# Reading an Interface Side Chain by Side Chain: A Three-Helix Minibinder on a DUF2237 Protein

## The starting design and how it sits

The target is a DUF2237 domain-containing protein from Acinetobacter. The binder is a 64-residue minibinder made of three helices. Structures and outcomes alike are computed, not measured, so every effect on binding described here is a prediction read from models.

Target sequence: MSIHPDPAINRLNVLGEPLSSCCFDPITGYFRNGFCHTATTDLGQHTVCAQMTSEFLSFSQKTGNDLITPLPEVGFPGLKPGDFWCICVTRWVEAYQEGFAPPVKVQACHQAMLSYVPLDVIMEYAV

Starting binder sequence: QPLSPEEVYEIIAKEFLKLLKRYFKGEITRKEAIEQFKEILEPYKDYKGISSKEILKEFARQII

Predicted starting complex, target first:
């Protein structure tokens, strides 16, 4: 059995480079620090820095992942097309499987995304 | 006899994880998970040493 690094601990992107920031306005990330950092406590694996599209937002709303409606009680401002957000990797995969995957800022996608999505697929969605 | 803050946090932590597991299994939506967690927190809103608002924010960070 091979021992390999747990990508959820490091701060590298899917290219093996230092993880770049995703977005500070709206401020995103599991830690709300503008980066798609992750940790073992990040059960949702918020590793994908995605640029919101109308199609992805509509699909997400219909599939129980409403990113449009503000939730001010928890500091979530609601997202519009063009906004960047660190989304759950499985939500990106779900959208990809249905033809609604949004583009991603590759330099800001955490290396742990590679456990779900091959790099060549990620690069097809690069912005 | 009122529960201690430690006992309340243990109850809340168990419900937190139970709801997240249901959410990640696709059994409930994000809206349902948040609303159900708000209902779980309601009995403890007036407990000294418990910040229901901050606990709700932590829950939301797992799914938003």
């Amino acid at each position: 059995m091979s021992i390999h690094p747990d990508p959820a601990i490091n701060r590298l992107n899917v290219l093996g480079e230092p993880l770049s920031s995703c977005c500070f306005d709206p401020i995103t990330g599991y830690f709300r620090n503008g980066f798609c950092h992750t940790a073992t406590t990040d059960l949702g694996q918020h590793t994908v820095c995605a640029q919101m599209t109308s199609e992805f937002l509509s699909f997400s709303q219909k599939t129980g992942n409403d990113l449009i409606t503000p939730l001010p009680e928890v500091g979530f401002p609601g997202l519009k097309p063009g906004d960047f957000w660190c989304i759950c990797v499985t939500r990106w995969v779900e959208a990809y499987q249905e033809g609604f995957a949004p583009p991603v800022k590759v330099q800001a996608c955490h290396q742990a995304m590679l456990s779900y999505v091959p790099l060549d697929v990620i690069m097809e969605y690069a912005v | 006899q009122p529960l201690s803050p430690e006992e309340v946090y243990e109850i809340i932590a168990k419900e937190f994880l139970k709801l997240l597991k249901r959410y990640f299994k696709g059994e409930i939506t994000r809206k349902e998970a948040i609303e159900q967690f708000k209902e779980i927190l309601e009995p403890y809103k007036d407990y000294k040493g418990i910040s229901s608002k901050e606990i709700l924010k932590e829950f939301a960070r797992q799914i938003i």

All three helices contribute to the modelled interface. On helix 1, the binder's Tyr23 hydrogen-bonds to target Arg91, and Phe24 lies against target Leu43 and Gly44. Where helix 2 begins, binder Thr29 and Arg30 meet target Gly64, Asn65 and Asp66. Further along, binder Lys38 forms a salt bridge with target Glu73, while binder Glu35 sits near that same glutamate with like charge.

Helix 3 supplies the longest stretch. Binder Leu56, Lys57 and Ala60 cover target Val74; Arg61 rests on target Tyr30 and Arg32; Gln62 hydrogen-bonds to target Tyr30 and to the backbone of Thr41 and Leu43. At the chain's end, binder Ile64 lies on target Phe76 and Trp85.

## Helix 1 and the end of helix 3

Trial 1 makes two edits, Phe24Asn and Arg61Tyr. Phe24 covers target Leu43 and Gly44; Arg61 packs against target Tyr30 and Arg32, and its backbone hydrogen-bonds to His46. The pair is predicted to be damaging, and the parent sequence stays as it was. Tyr61 keeps all of the arginine's contacts, but Asn24 holds nothing steadily. A small polar side chain is probably a poor stand-in for an aromatic ring beside Leu43, though the edits were not separated.

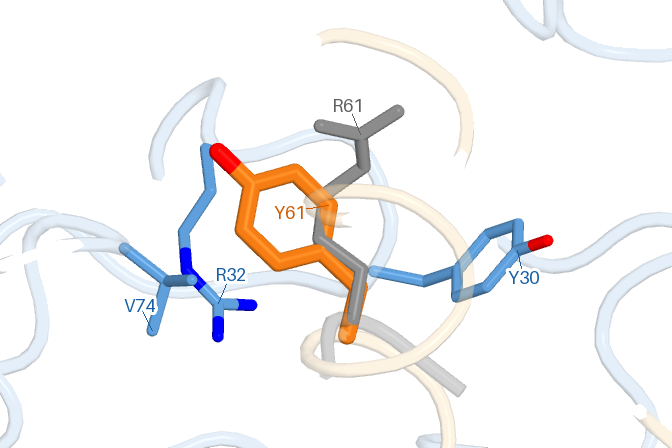
Arg61Tyr on the binder, with the old side chain in gray, the new one in orange, and target Tyr30, Arg32 and Val74 in blue. Throughout, dashed lines are the polar contacts of just the one model drawn; the text goes by what most predictions agree on, which may be fewer bonds.

Trial 2 combines Leu20Ala, on helix 1, with Arg61Lys. Leu20 only grazes target Leu43, and Arg61 has the contacts just described. This pair is superior by the score, so Ala20 and Lys61 enter the parent sequence. The contacts do not explain the gain: Lys61 now touches only Arg32, and the hydrogen bond from binder Tyr23 to target Arg91 is lost, as are the contacts of Thr29 and the backbone of Arg30 with Gly64.

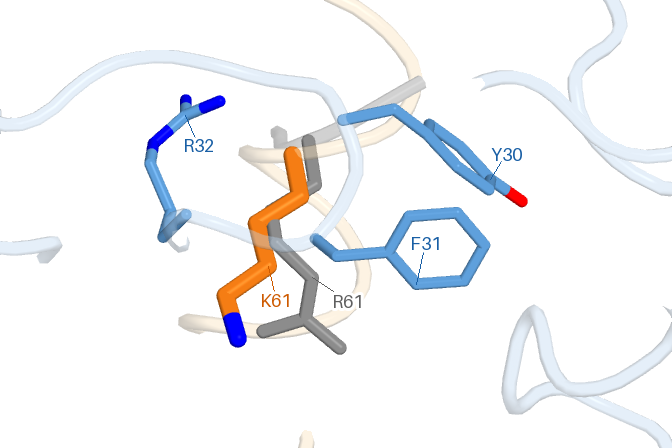
Arg61Lys on the binder, near target Tyr30, Phe31 and Arg32.

Trial 3 tests Glu58Arg and Ile64Leu. Glu58 has no steady partner; Ile64 packs on target Phe76 and pairs through its backbone with Trp85. Predicted binding is weaker, and both edits are dropped. The model shows no obvious fault: Arg58 reaches target Met1, while Leu64 keeps its contacts and adds Leu71. More contacts do not guarantee a better result, and the reason here stays open.

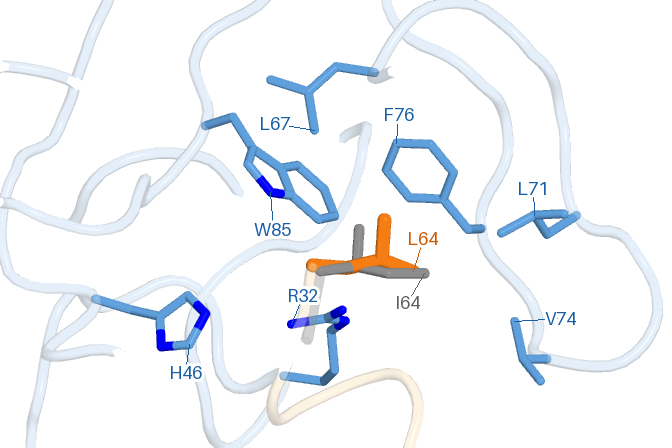
Ile64Leu on the binder, among target Leu67, Leu71, Phe76 and Trp85.

## Helix 3 over Val74

Trial 4 makes neighboring edits, Leu56Met and Lys57Arg. Both original residues pack on target Val74. The change is predicted to be tolerated, with no real difference from the parent sequence, which is kept. Met56 and Arg57 still cover Val74. Each edit is conservative, one swapping flexible hydrophobic chains and the other preserving positive charge, which may be why little changes.

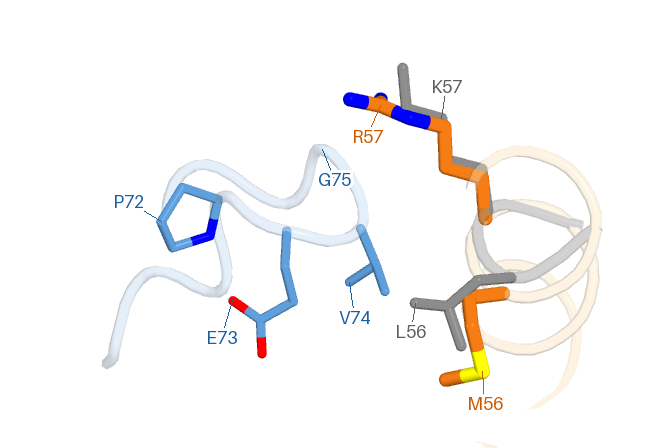
Leu56Met and Lys57Arg on the binder, beside target Glu73 and Val74.

Trial 5 joins Tyr9Met, at a helix 1 position without steady target contact, to Lys57Trp, which replaces the lysine on Val74. The score barely moves, and neither edit is carried forward. Trp57 packs on target Val74 and Gly75, and its side chain hydrogen-bonds to the backbone of Glu73. Elsewhere, binder Gln62 gains a bond to the backbone of Gly44 but loses its packing on Tyr30, a trade that might offset the tryptophan's new contacts.

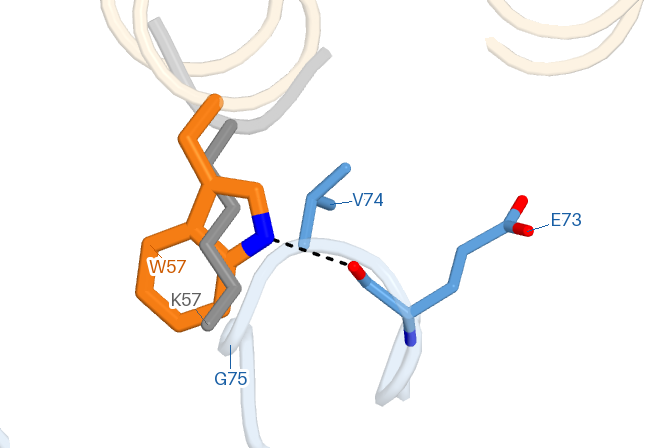
Lys57Trp on the binder, with target Glu73, Val74 and Gly75.

Trial 6 returns to the same positions with Tyr9Leu and Lys57Ile. As before, residue 9 touches nothing steadily and Lys57 lies on target Val74. The result is again level with the parent sequence, which remains unchanged. Ile57 still packs on Val74, and Tyr23 regains hydrogen bonds to target Asn65 and Arg91. Charged, aromatic and aliphatic side chains have now all been tolerated at 57, suggesting that Val74 is undemanding there.

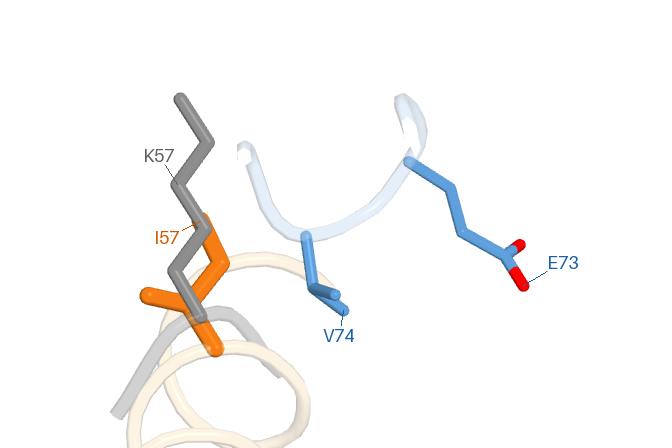
Lys57Ile on the binder, against target Glu73 and Val74.

## The turn into helix 2 and the tyrosine beside it

Trial 7 edits adjacent residues, Thr29Ser and Arg30Asn. In the current model Thr29 has no steady contact, while the side chain of Arg30 hydrogen-bonds to target Asn65 and to the backbone of Asp66. The pair is predicted to be advantageous, and Ser29 and Asn30 join the parent sequence. Ser29 now packs on Gly64. Asn30 forms a backbone-to-backbone hydrogen bond with Gly64, keeps its side-chain bond to the backbone of Asp66, and packs on Asn65 and Asp66. Compact polar side chains seem to suit this loop, although the two contributions cannot be told apart.

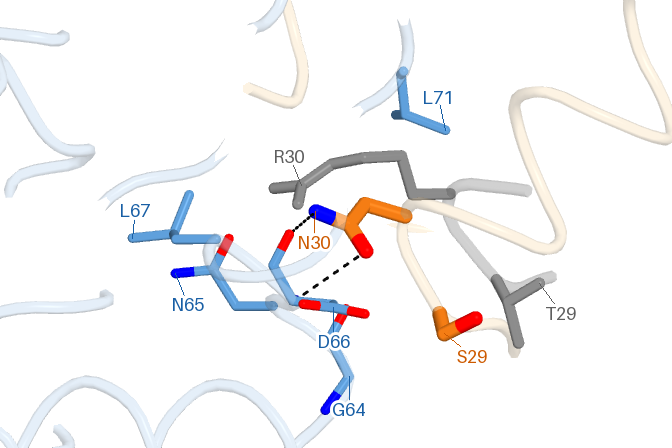
Thr29Ser and Arg30Asn on the binder, at target Gly64, Asn65 and Asp66.

Trial 8 brings Tyr23Lys and Ile34Leu. Tyr23 hydrogen-bonds to target Asn65 and Arg91; Ile34, on helix 2, lies at the margin of Leu71 and Glu73. The predicted effect is strongly negative, and the parent sequence stands. Leu34 actually gains packing on Leu71 and Val74. Lys23 keeps a bond to Asn65 but places its positive charge near that of Arg91, a likely source of repulsion.

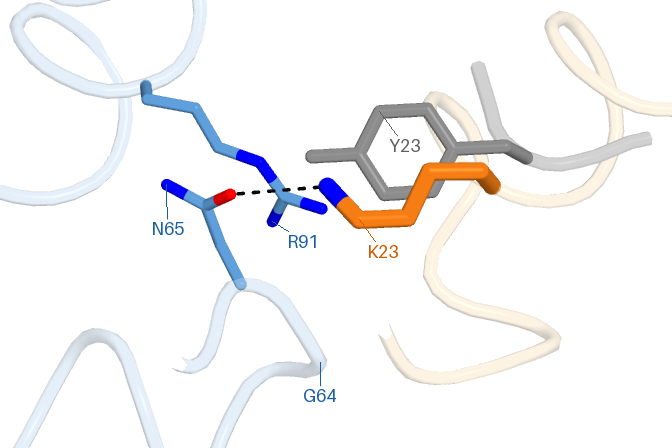
Tyr23Lys on the binder, near target Gly64, Asn65 and Arg91.

## Helix 3 between Tyr30, Arg32 and Val74

Trial 9 pairs Leu56Met with Lys61Leu. Leu56 packs on target Val74; Lys61 packs on Arg32, with its backbone hydrogen-bonded to His46. The design comes out inferior by the score, and both edits are set aside. Met56 now has only a marginal hold on Val74, while Leu61 keeps its predecessor's contacts and adds Tyr30. Met56 was tolerated in Trial 4, so suspicion leans toward Leu61, but the contacts show no clear reason.

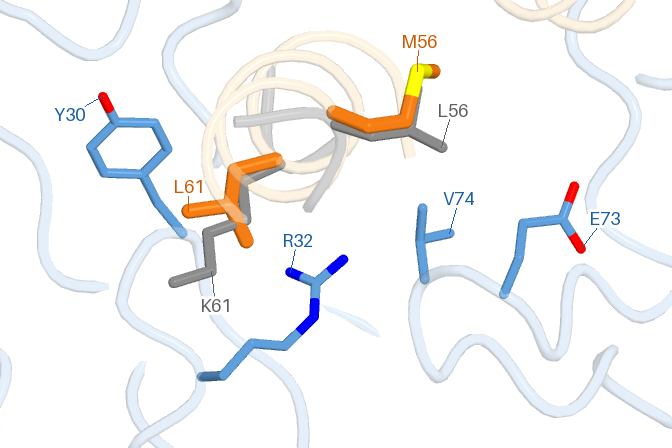
Leu56Met and Lys61Leu on the binder, with target Tyr30, Arg32, Glu73 and Val74.

Trial 10 changes Tyr23Glu and Gln62Leu. Tyr23 bonds to target Asn65 and Arg91. Gln62 packs on Tyr30 and Leu43, its side chain hydrogen-bonds to Tyr30 and to the backbone of Thr41 and Leu43, and its own backbone bonds to His46. Predicted binding is far weaker, and the parent sequence is retained. The binder settles in a different place: Glu23 lies by target Ala8, Ala39 and Thr40, with like-charged Asp6 nearby, and Leu62 has no steady contact. Leucine cannot replace glutamine's side-chain hydrogen bonds, which may help explain the shift, but Glu23 could contribute equally.

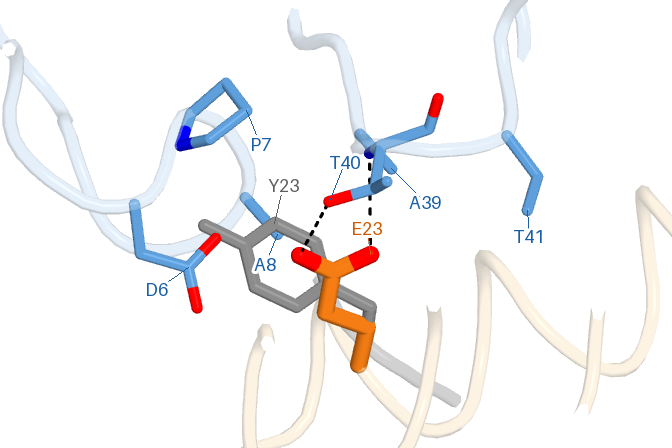
Tyr23Glu in the new pose, with the old binder laid over it, near target Asp6, Ala8, Ala39 and Thr40.

Trial 11 tries Lys61Gln and Ile64Ala. Lys61 rests on target Arg32; Ile64 packs on Phe76 and pairs through its backbone with Trp85. The pair is predicted to be severely damaging, and neither edit survives. Gln61 even gains a side-chain bond to the backbone of Tyr30, and Ala64 nominally keeps its partners. Alanine, however, offers much less hydrophobic surface than isoleucine, a plausible part of the loss.

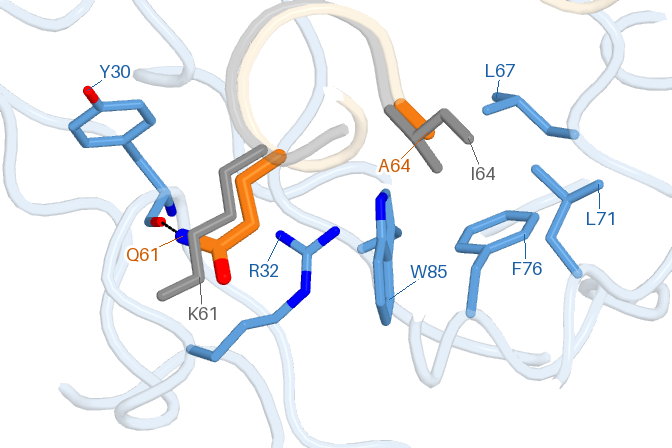
Lys61Gln and Ile64Ala on the binder, around target Tyr30, Arg32, Phe76 and Trp85.

Trial 12 combines Lys57Arg with Ala60Asp. Both original residues lie on target Val74. The predicted effect is heavily negative, leaving the parent sequence in place. Arg57 still packs on Val74, and Asp60 does too while forming a salt bridge with Arg32. Since Lys57Arg was tolerated in Trial 4, Asp60 is the likelier problem: a charge pressed against a hydrophobic valine may cost more than the salt bridge returns.

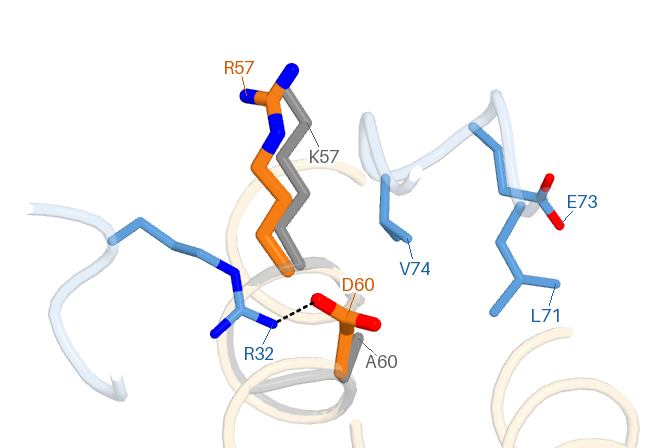
Lys57Arg and Ala60Asp on the binder, with target Arg32, Glu73 and Val74.

## The Leu43 ridge, from helix 1 to Gln62

Trial 13 edits Phe24Tyr and Glu58Leu. Phe24 covers target Leu43 and Gly44, whereas Glu58 has no steady contact. The outcome is neutral, and the parent sequence is kept. Tyr24 holds both of the old contacts and adds Cys88; Leu58 remains without a partner. Retaining an aromatic ring at 24 probably preserves what matters there.

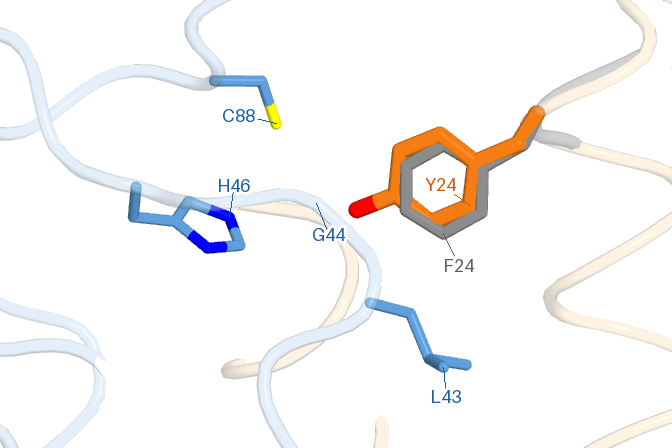
Phe24Tyr on the binder, over target Leu43, Gly44 and Cys88.

Trial 14 introduces Phe16Tyr and Leu56Trp. Phe16, on helix 1, has no steady target contact in this model, and Leu56 packs on target Val74. The pair is inferior by the score and goes no further. Tyr16 merely brushes Leu43, while Trp56 covers both Glu73 and Val74. Binder Lys38 loses its packing on Glu73, perhaps because the bulky tryptophan competes for that space.

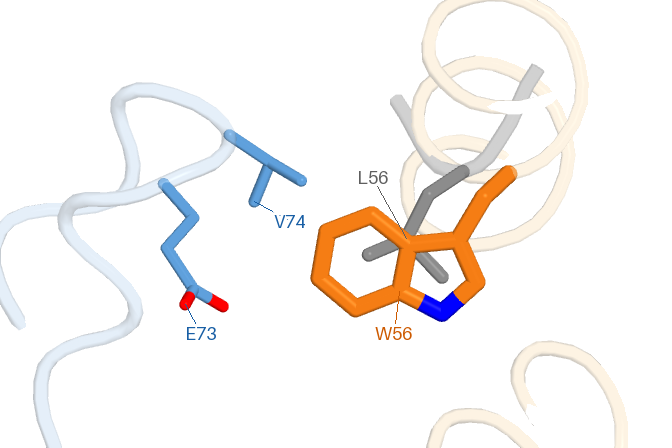
Leu56Trp on the binder, at target Glu73 and Val74.

Trial 15 replaces two residues that both touch target Leu43: Phe24Gln and Gln62Tyr. Phe24 also meets Gly44, and Gln62 has the hydrogen-bond network described in Trial 10. Predicted binding is much weaker, so both originals stay. Gln24 has only a faint hold on Leu43 and Gly44. Tyr62 still packs on Leu43 and keeps its backbone bond to His46, but all the side-chain hydrogen bonds are gone. Either loss could matter, and the trial does not separate them.

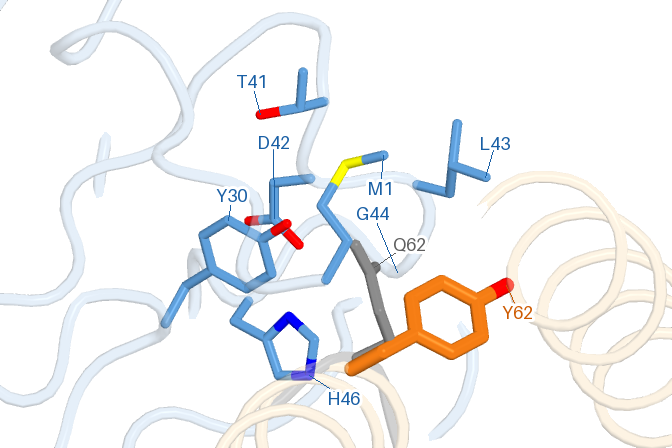
Gln62Tyr on the binder, among target Tyr30, Thr41, Leu43 and His46.

Trial 16 tests two valines, Ala20Val and Ile34Val. Ala20 sits at the edge of target Leu43, and Ile34 at the edge of Leu71 and Glu73. The edits are predicted to be tolerated without benefit, and the parent sequence does not change. Val20 packs more firmly on Leu43, while Val34 stays as peripheral as isoleucine was. Small hydrophobic swaps at these margins appear to have little leverage.

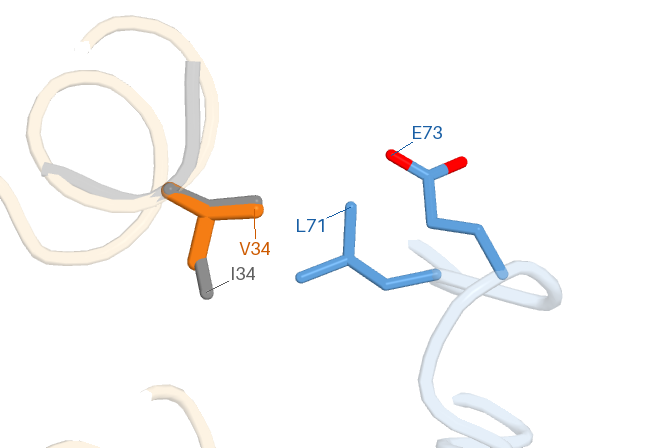
Ile34Val on the binder, beside target Leu71 and Glu73.

Trial 17 makes the edits Phe16Val and Gln62Arg. Phe16 has no steady partner, and Gln62 again carries its bonds to target Tyr30, Thr41, Leu43 and His46. The predicted effect is negative, and both edits are discarded. Val16 is as idle as phenylalanine was. Arg62 only skims Tyr30, Thr41, Gly44 and His46, so its longer, charged side chain seems unable to reproduce glutamine's bonds.

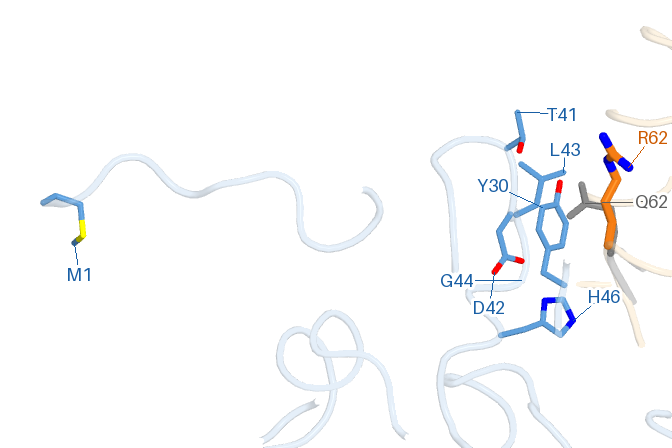
Gln62Arg on the binder, near target Tyr30, Thr41, Leu43, Gly44 and His46.

## Helix 2 and the chain's end

Trial 18 pairs Glu35Asp with Ile64Val. Glu35 lies near like-charged target Glu73; Ile64 packs on Phe76 and bonds through its backbone to Trp85. The pair is predicted to be damaging and is not adopted. Asp35 no longer sits close to Glu73, and Val64 keeps the old contacts. Valine's smaller hydrophobic surface may contribute, though the contact pattern alone does not settle it.

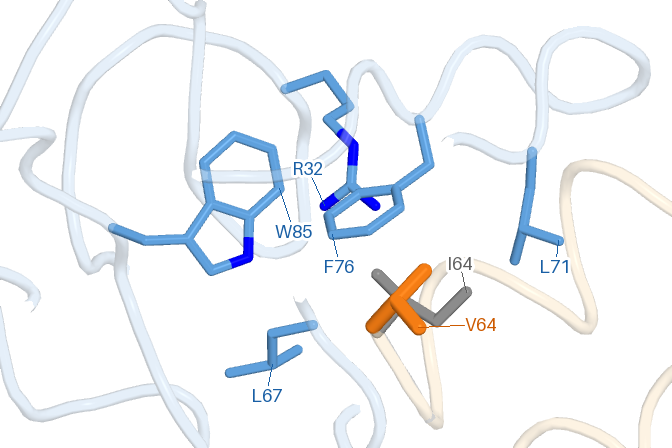
Ile64Val on the binder, with target Leu67, Leu71, Phe76 and Trp85.

Trial 19 edits Lys31Leu and Ile63Val. Lys31, on helix 2, packs on target Asp66 and forms a salt bridge with it; Ile63 sits at the fringe of His46 and Asn65. Predicted binding is stronger, and Leu31 and Val63 enter the parent sequence. The salt bridge is lost, but Leu31 packs on Asp66, Thr69 and Leu71. Hydrophobic contact with Leu71 may repay that loss, while Val63 remains peripheral, near Asn65.

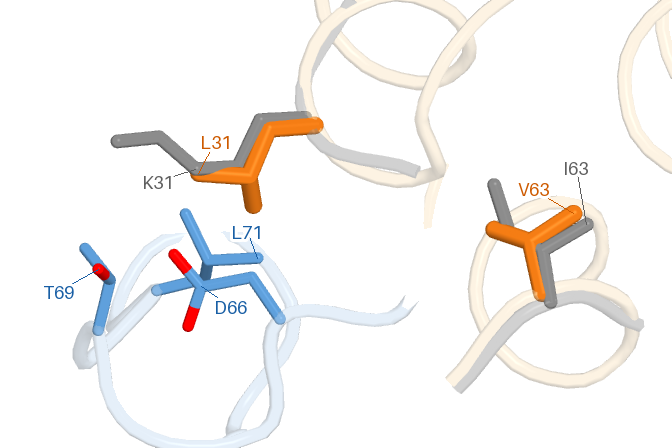
Lys31Leu and Ile63Val on the binder, with target Asp66, Thr69 and Leu71.

## The finished interface

The sequence from Trial 19 is the best overall, and is predicted to be far superior to the starting design. It carries Ala20, Ser29, Asn30, Leu31, Lys61 and Val63.

Final binder sequence: QPLSPEEVYEIIAKEFLKLAKRYFKGEISNLEAIEQFKEILEPYKDYKGISSKEILKEFAKQVI

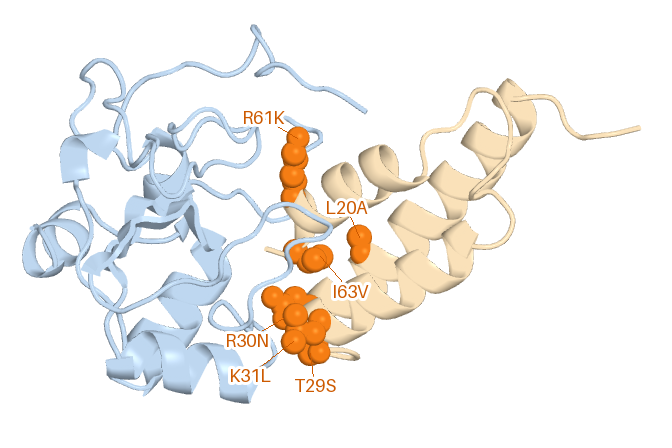
The whole final complex, with the target in pale blue, the binder in pale orange, and the side chains that differ from the start as orange spheres.

## What this target wants from a binder

The predictions favor an aromatic residue at binder position 24, over target Leu43 and Gly44: tyrosine was tolerated, while asparagine and glutamine both appeared in losing pairs. They favor tyrosine at 23, where it can hydrogen-bond to Asn65 and Arg91; lysine and glutamate each came with large losses.

Glutamine at 62 looks central, because its side chain bonds to Tyr30 and to the backbone of Thr41 and Leu43. Leucine, tyrosine and arginine all lost those bonds in weaker designs. At 64, isoleucine is favored over leucine, valine and alanine against Phe76 and Trp85, though every one of those tests included a second edit.

Over Val74, a small, uncharged residue at 60 seems wise, leucine at 56 is the safest choice tried, and 57 is permissive. Lysine at 61 is preferred to the alternatives tried, for reasons the contacts leave unclear. Near Gly64 to Leu71, the favored combination is serine at 29, asparagine at 30 and leucine at 31, with the credit shared among paired edits. Lys38, never edited, supplies a salt bridge to Glu73 that is worth keeping.

What to avoid is positive charge beside Arg91, charge pressed onto Val74, and the loss of Gln62's hydrogen bonds. Counting contacts is not enough, since several edits that added them were still predicted to bind less well.